# Reading a nanobody interface, mutation by mutation

The target is a YlmC/YmxH family sporulation protein from Alkalibaculum, or possibly one domain of it.

Target sequence: MRFGELRDREIINIETGEKLGTFGNCELDIDISTGQIISIIVIEGAGSFFSFLGKQEESKTVIPWENIKKIGKDTIMVCI

Starting nanobody, numbered sequentially along its chain: EVQLVESGGGLVQAGGSLRLSCVASGIISDDNILAWYRQPPGNERDWVATIYREDEVDADSVKGRFTVSRDNAKNTLYLQMNSLEPEDTATYYCWDKNRKIWGQGTLVTVSS

Backbone model:
């Protein structure tokens, strides 16, 4: 599976029921020396029209890779 | 107000199967995050499985033996329990994470 295939999947915190965003709007924190993925960084407000104009603060939610419970067909289910 | 009602519990021999139902008095849609929990006698309530849309995740203790599913037309959540063990004995509860409501529970007893 390639990461681009996950672009539209919705990230869900199964502990709270909160919908955190889509994978396509996230960044990955990668340890370049090992190639391991450290975390998913969910950036709220990134790529929006208002962010483009500088009118909205971006916020970041860091999801350690080990907190992923399942990568499903439509979702990425995390526990944070 | 929406209520959740579990049914299908009972006494079953080890290695047997049961199917639990949880019927909601209101609409259950694909946007609802629904879960099963269980409370063994004298213990705290433990998470069993969660379903959202077509994706589900199970606790390690039940992985491969239990299957959660839903029928939105019937406003019903299901738990198919196979290969039951005595340690599966508990009161089983459904939980709607969006509405933050619990059902009243249905008792499952697995005899050796």

Nothing here is measured; every structure and every effect on binding is a prediction.

## 1. D31→S/Y52→F/D55→K

Suppose we put D31→S/Y52→F/D55→K into the nanobody: would that be an upgrade for binding? No, the prediction is a downgrade.

In the starting design, our current lead, D31 in CDR1 forms a salt bridge with target K19. In CDR2, Y52 hydrogen-bonds to target E10 and K19, and D55 to the backbone of target K73, D74 and T75. The mutations remove the groups suited to those bonds, but the mutant cannot be placed reliably on the target, and we cannot tell which loss matters most.

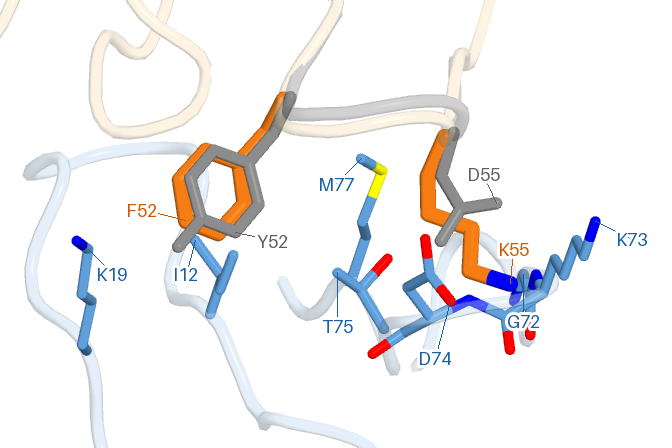
D55→K and Y52→F are laid onto the earlier pose, with old side chains gray, new ones orange, and target residues, including K19 and T75, blue. Here and below, any dashes link polar atoms that lie close in one sampled model; the description keeps to bonds found in a majority of the models.

## 2. D55→Y/V57→E

Would you say D55→Y/V57→E raises, lowers or preserves binding? It lowers predicted binding.

The lead's V57 rests against target K69, K70 and M77. Glutamate might suit the lysines, but it brings charge beside a methionine, while tyrosine may be too bulky for the aspartate's place. With no dependable model of the complex, both ideas remain guesses.

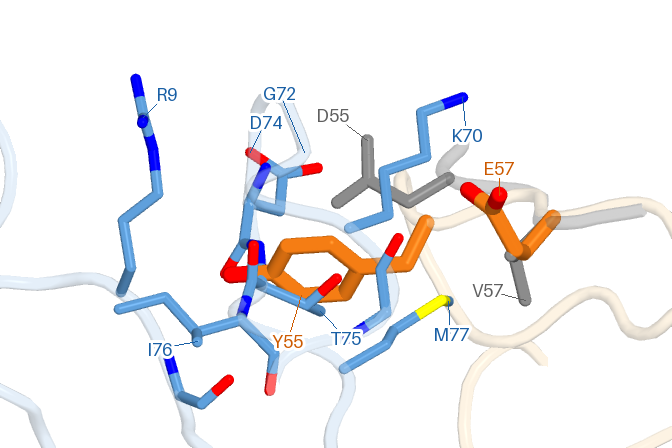
D55→Y and V57→E are overlaid on the earlier pose beside target K69, K70, T75 and M77.

## 3. Y52→E/D55→H

Does Y52→E/D55→H weaken or strengthen binding? It is computed to weaken it.

The ring of the lead's Y52 lies against target I12, K19 and T75. Glutamate would give up that surface and bring negative charge near target E10. However, D55 changes too, and the new contacts are too uncertain to read.

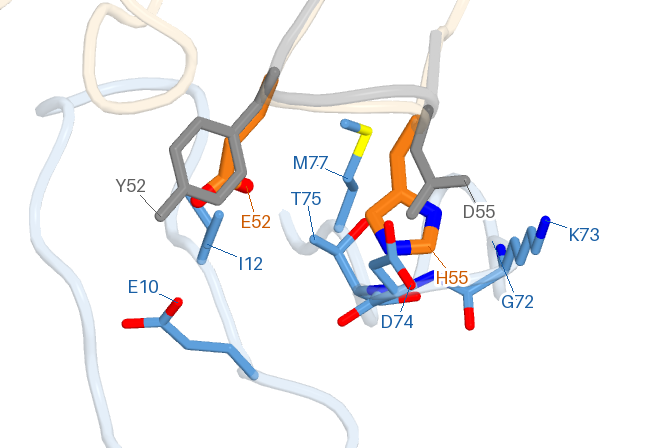
Y52→E and D55→H are set on the earlier pose near target E10, I12 and T75.

## 4. D55→E

Suppose we swap in only D55→E: is that an upgrade? No, it is a predicted downgrade, and the binding arrangement becomes uncertain.

Glutamate keeps the charge and adds just one methylene. The lead's aspartate nestles against target G72, K73 and D74, bonding to the backbone there and to the T75 side chain. We can infer that reach matters: the right charge on a longer arm is not enough.

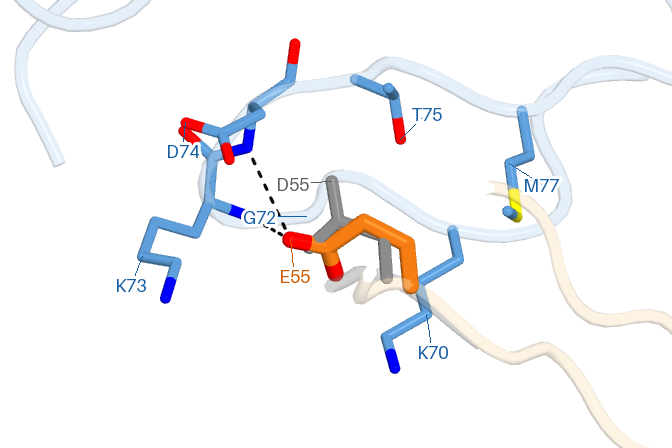
D55→E is shown with target G72, K73, D74 and T75.

## 5. Y52→L/R53→E/D55→N

Will Y52→L/R53→E/D55→N raise, lower or preserve binding? It is predicted to lower it.

The lead's R53 makes a salt bridge with target E10, which glutamate could repel. Leucine lacks tyrosine's hydroxyl, and asparagine keeps aspartate's size without its charge. Any of these could contribute, and no trustworthy complex emerges to separate them.

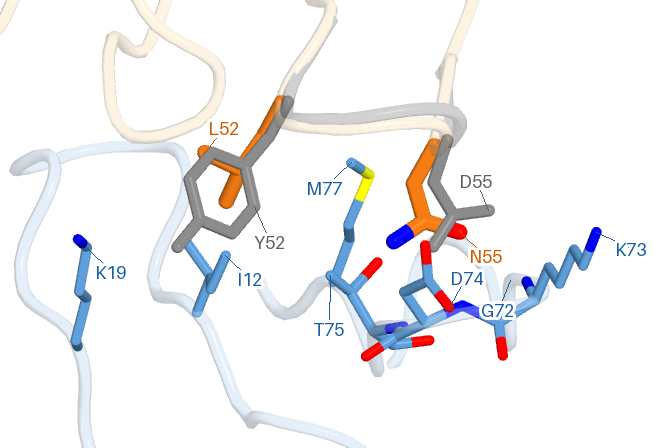
D55→N and Y52→L are superimposed on the earlier pose with target I12, K19 and T75.

## 6. D31→Q/R53→N

Does D31→Q/R53→N weaken or strengthen binding? Neither; predicted binding is about steady, and the lead stays.

Binder Q31 hydrogen-bonds to target K19 in place of a salt bridge. Position 53 gives up its bridge to target E10 and hydrogen-bonds to target D74 instead. Perhaps the new bonds compensate, or perhaps the bridges are worth little, as often happens near solvent.

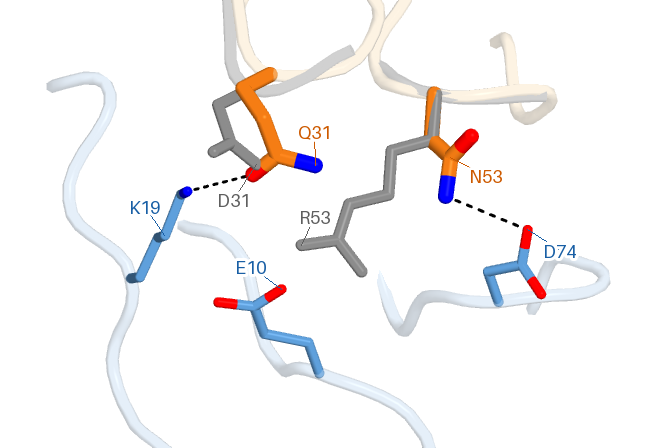
R53→N and D31→Q appear with target E10, K19 and D74.

## 7. Y52→S/D55→W/E56→Y

Imagine Y52→S/D55→W/E56→Y: would that be a step up? No, it is a predicted step down.

Serine removes the ring at binder position 52, tryptophan puts bulk where a small acid fits, and tyrosine cannot keep E56's salt bridge with target K70. The mutant's placement is unresolved, so these explanations are only plausible.

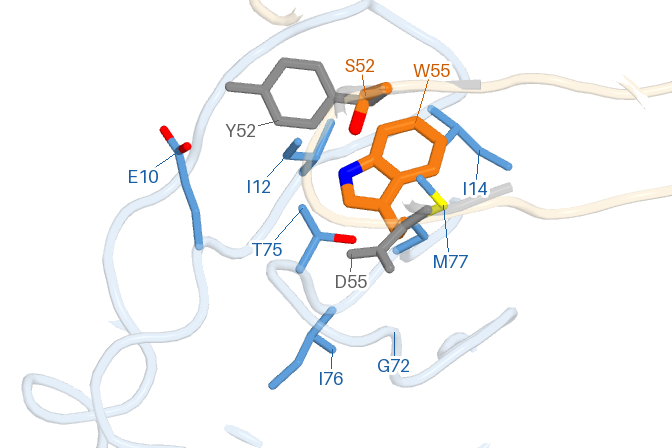
D55→W and Y52→S are laid over the earlier pose by target E10, I12, G72 and T75.

## 8. Y52→F/D55→S/V57→H

Is binding raised, lowered or preserved by Y52→F/D55→S/V57→H? Lowered, by prediction.

Serine is small and polar, but probably cannot reproduce D55's hydrogen bonds to the target loop. The binder also loses Y52's hydroxyl and gains a larger, more polar residue near target M77. Without a reliable structure, we cannot divide the blame.

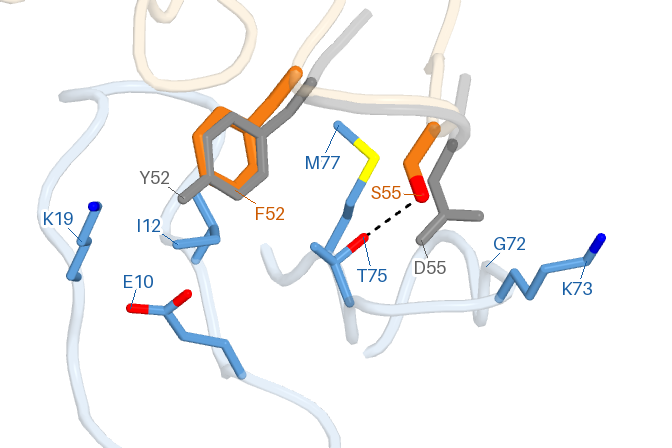
D55→S and Y52→F are drawn with target E10, K19, K73 and T75.

## 9. I28→F/D31→L

Does I28→F/D31→L weaken or strengthen binding? Neither; modelled binding is much the same, and the mutations are not kept.

Binder position 28 has no consistent target contact with either side chain. L31 only grazes target K19, while binder Y52 and R53 gain packing against target E10 and D74, respectively. As in design 6, D31's salt bridge looks dispensable.

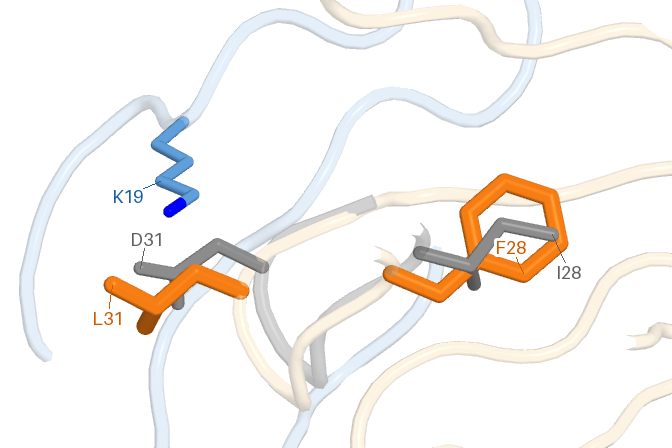
D31→L and I28→F are shown with target K19.

## 10. E54→S/D55→R/K97→R

Suppose we try E54→S/D55→R/K97→R: is that an upgrade? No, it is a computed downgrade, with no clear docking arrangement.

The lead's E54 forms a salt bridge with target K73, and K97 in CDR3 touches target I14 and bonds to its backbone. Disturbing these may matter, as may reversing D55's charge, since backbone NH groups need an acceptor and arginine's side chain offers donors.

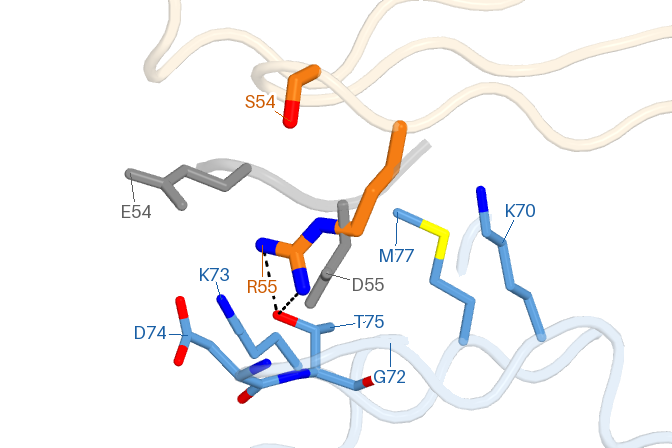
D55→R and E54→S appear beside target K73, D74 and T75.

## 11. Y52→R/D55→K

Should Y52→R/D55→K raise, lower or preserve binding? The prediction is lower binding.

Positive residues might seem natural partners for target E10 and D74. Yet target K19 and K73 are nearby too, and lysine cannot accept hydrogen bonds as D55 does. Counting neighboring charges seems a poor guide, although the mutant's contacts remain unknown.

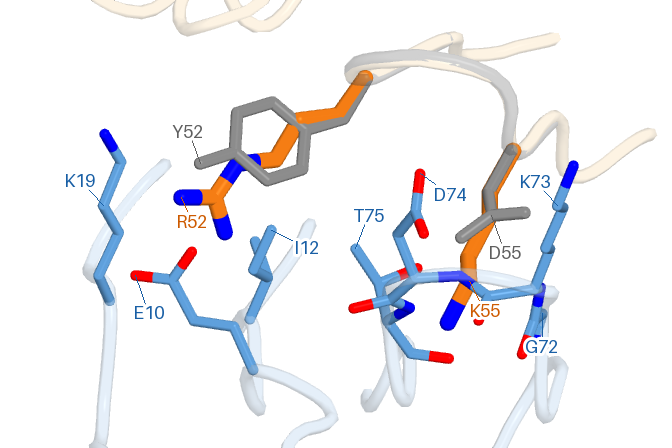
D55→K and Y52→R are placed on the earlier pose among target E10, K19, K73 and D74.

## 12. Y52→R/D55→F

Does Y52→R/D55→F weaken or strengthen binding? It weakens modelled binding.

Phenylalanine removes the like-charge pairing of binder D55 with target D74, but also the side-chain hydrogen bonds. That may be a poor trade, though the accompanying arginine and an uncertain complex prevent a firm conclusion.

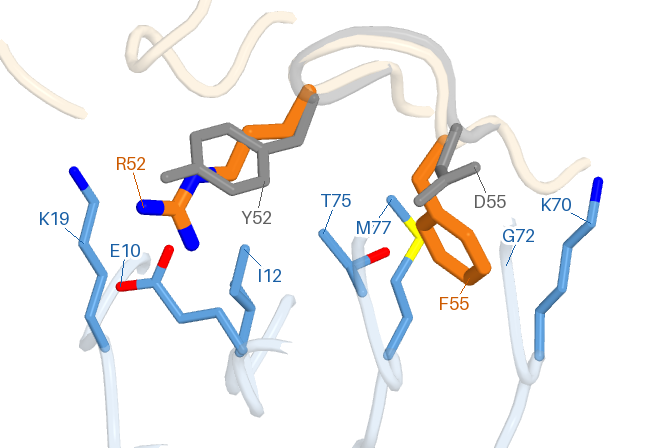
D55→F and Y52→R are overlaid on the earlier pose with target E10, K19, G72 and T75.

## 13. D55→V

What if we make D55→V alone: would that be an upgrade? No, it is an expected downgrade, and no convincing complex results.

Valine is compact, but its side chain cannot hydrogen-bond to the target loop. Together with D55→E, this suggests that the position needs both short reach and suitable acceptors.

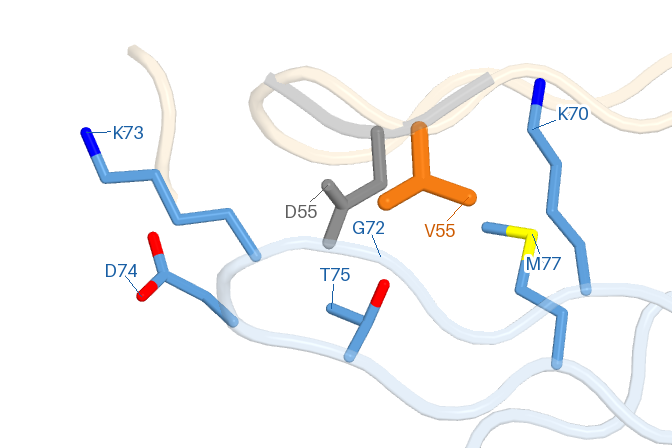
D55→V is drawn with target G72, K73, D74 and T75.

## 14. N98→D

Would N98→D raise, lower or preserve binding? It raises predicted binding, and this design becomes the current lead.

Binder N98 has no lasting target contact, and D98 only brushes target K19. Around that lysine, binder D31 gains a backbone hydrogen bond and I33 gains contact, while Y52 loses its bond and R53's positive charge is no longer close. Y52 also gains packing against target E10. Attraction to K19 may drive this rearrangement, but so faint a direct contact explains little by itself.

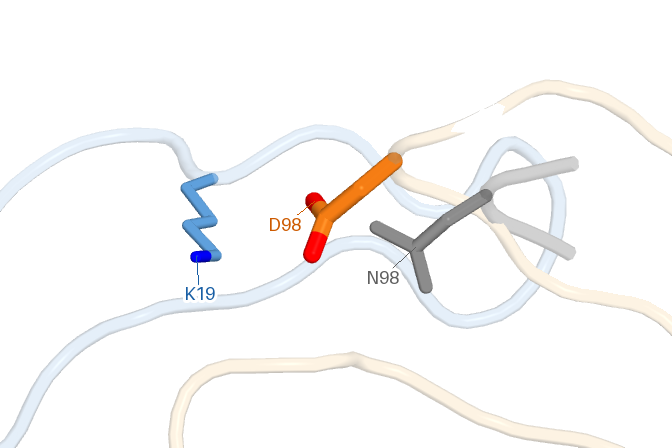
N98→D is shown with target K19.

## 15. E56→D/K97→M

Does adding E56→D/K97→M weaken or strengthen binding? It strengthens predicted binding, so both mutations join D98 in the lead.

Binder D56 keeps the backbone hydrogen bond to target K70 but loses the salt bridge, and V57 loses contact with target I14. K97, which in design 14 rests only against target G17, becomes a methionine lying across target I14, T16 and G17. Broader nonpolar contact may outweigh the losses, though neither mutation is tested alone.

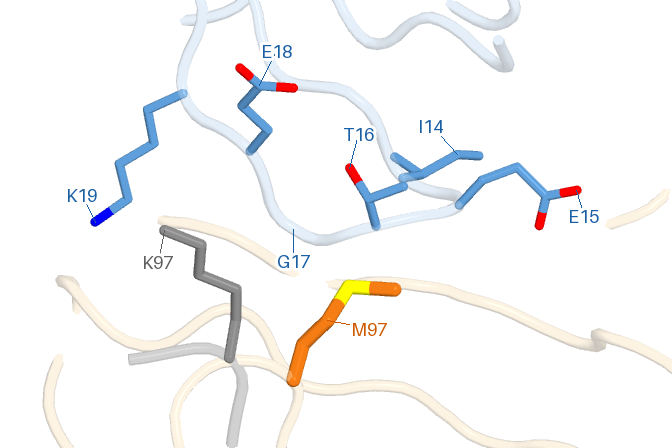
K97→M appears beside target I14, T16 and G17.

## 16. I33→A/R53→K/E54→Q

Suppose we add I33→A/R53→K/E54→Q: is that an upgrade? Yes, it is a predicted upgrade, and all three mutations enter the lead.

Binder Q54 replaces a like-charge pairing with hydrogen bonding and packing against target D74. K53 keeps the salt bridge to target E10 and also touches D74, while A33 largely withdraws from target I12, G17 and K19.

In the framework, binder Y37 and W47 gain hydrogen bonds to the backbone of target E15 and I14, respectively, and W47 trades contact with target K69 for E15. Binder D55 loses packing against target D74, as does M97 against I14. Relieved repulsion and a smaller residue at 33 may let the nanobody settle differently, but no single mutation can take the credit.

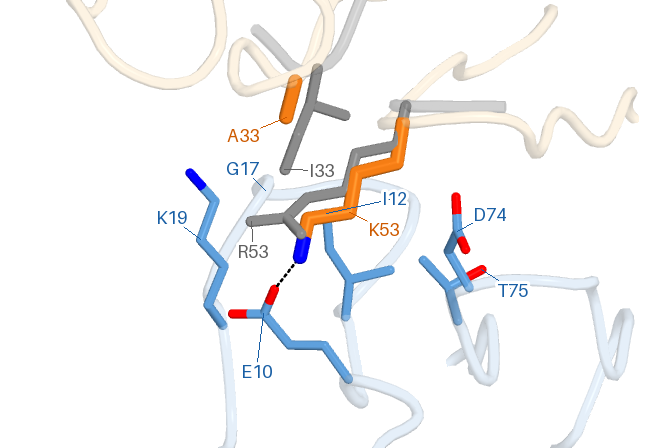
R53→K and I33→A are drawn with target E10, I12, G17, K19 and D74.

## What the target asks of a binder

Design 16 is the best overall. It is predicted to bind far better than the start, with moderate confidence in its modelled interface, and carries I33→A/R53→K/E54→Q/E56→D/K97→M/N98→D.

Final sequence: EVQLVESGGGLVQAGGSLRLSCVASGIISDDNALAWYRQPPGNERDWVATIYKQDDVDADSVKGRFTVSRDNAKNTLYLQMNSLEPEDTATYYCWDMDRKIWGQGTLVTVSS

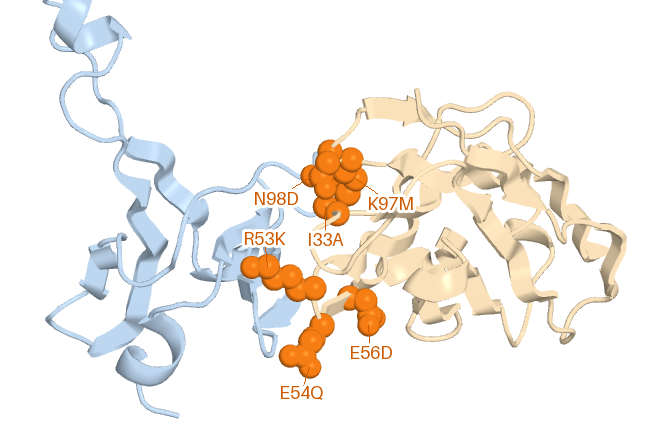
The final complex shows the target in pale blue and the binder in pale orange, with side chains that differ from the start as orange spheres.

The predictions favor keeping aspartate at binder position 55, bonded to the backbone of target K73 to T75. Every design replacing it fares worse, including both single mutants. Y52 also looks worth keeping for its ring against target I12 and its hydroxyl at E10, although it never changes without D55.

Around these, the favored binder has a positive residue at 53 for target E10, a neutral polar one at 54 for D74, and an acid at 98, which ends in a salt bridge with K19. Nonpolar V57 meets target I14, K69 and M77, while M97 covers target E15 to G17. Framework residues Y37, W47 and T50 hold the target backbone at I14 and E15, and binder D60 pairs with target K69.

Binder position 31 appears tolerant, 33 can be small, and 56 can manage with its backbone bond alone. What the predictions discourage is lengthening, neutralizing or reversing the acid at 55 and, more tentatively, leaving a second acid at 54 beside target D74.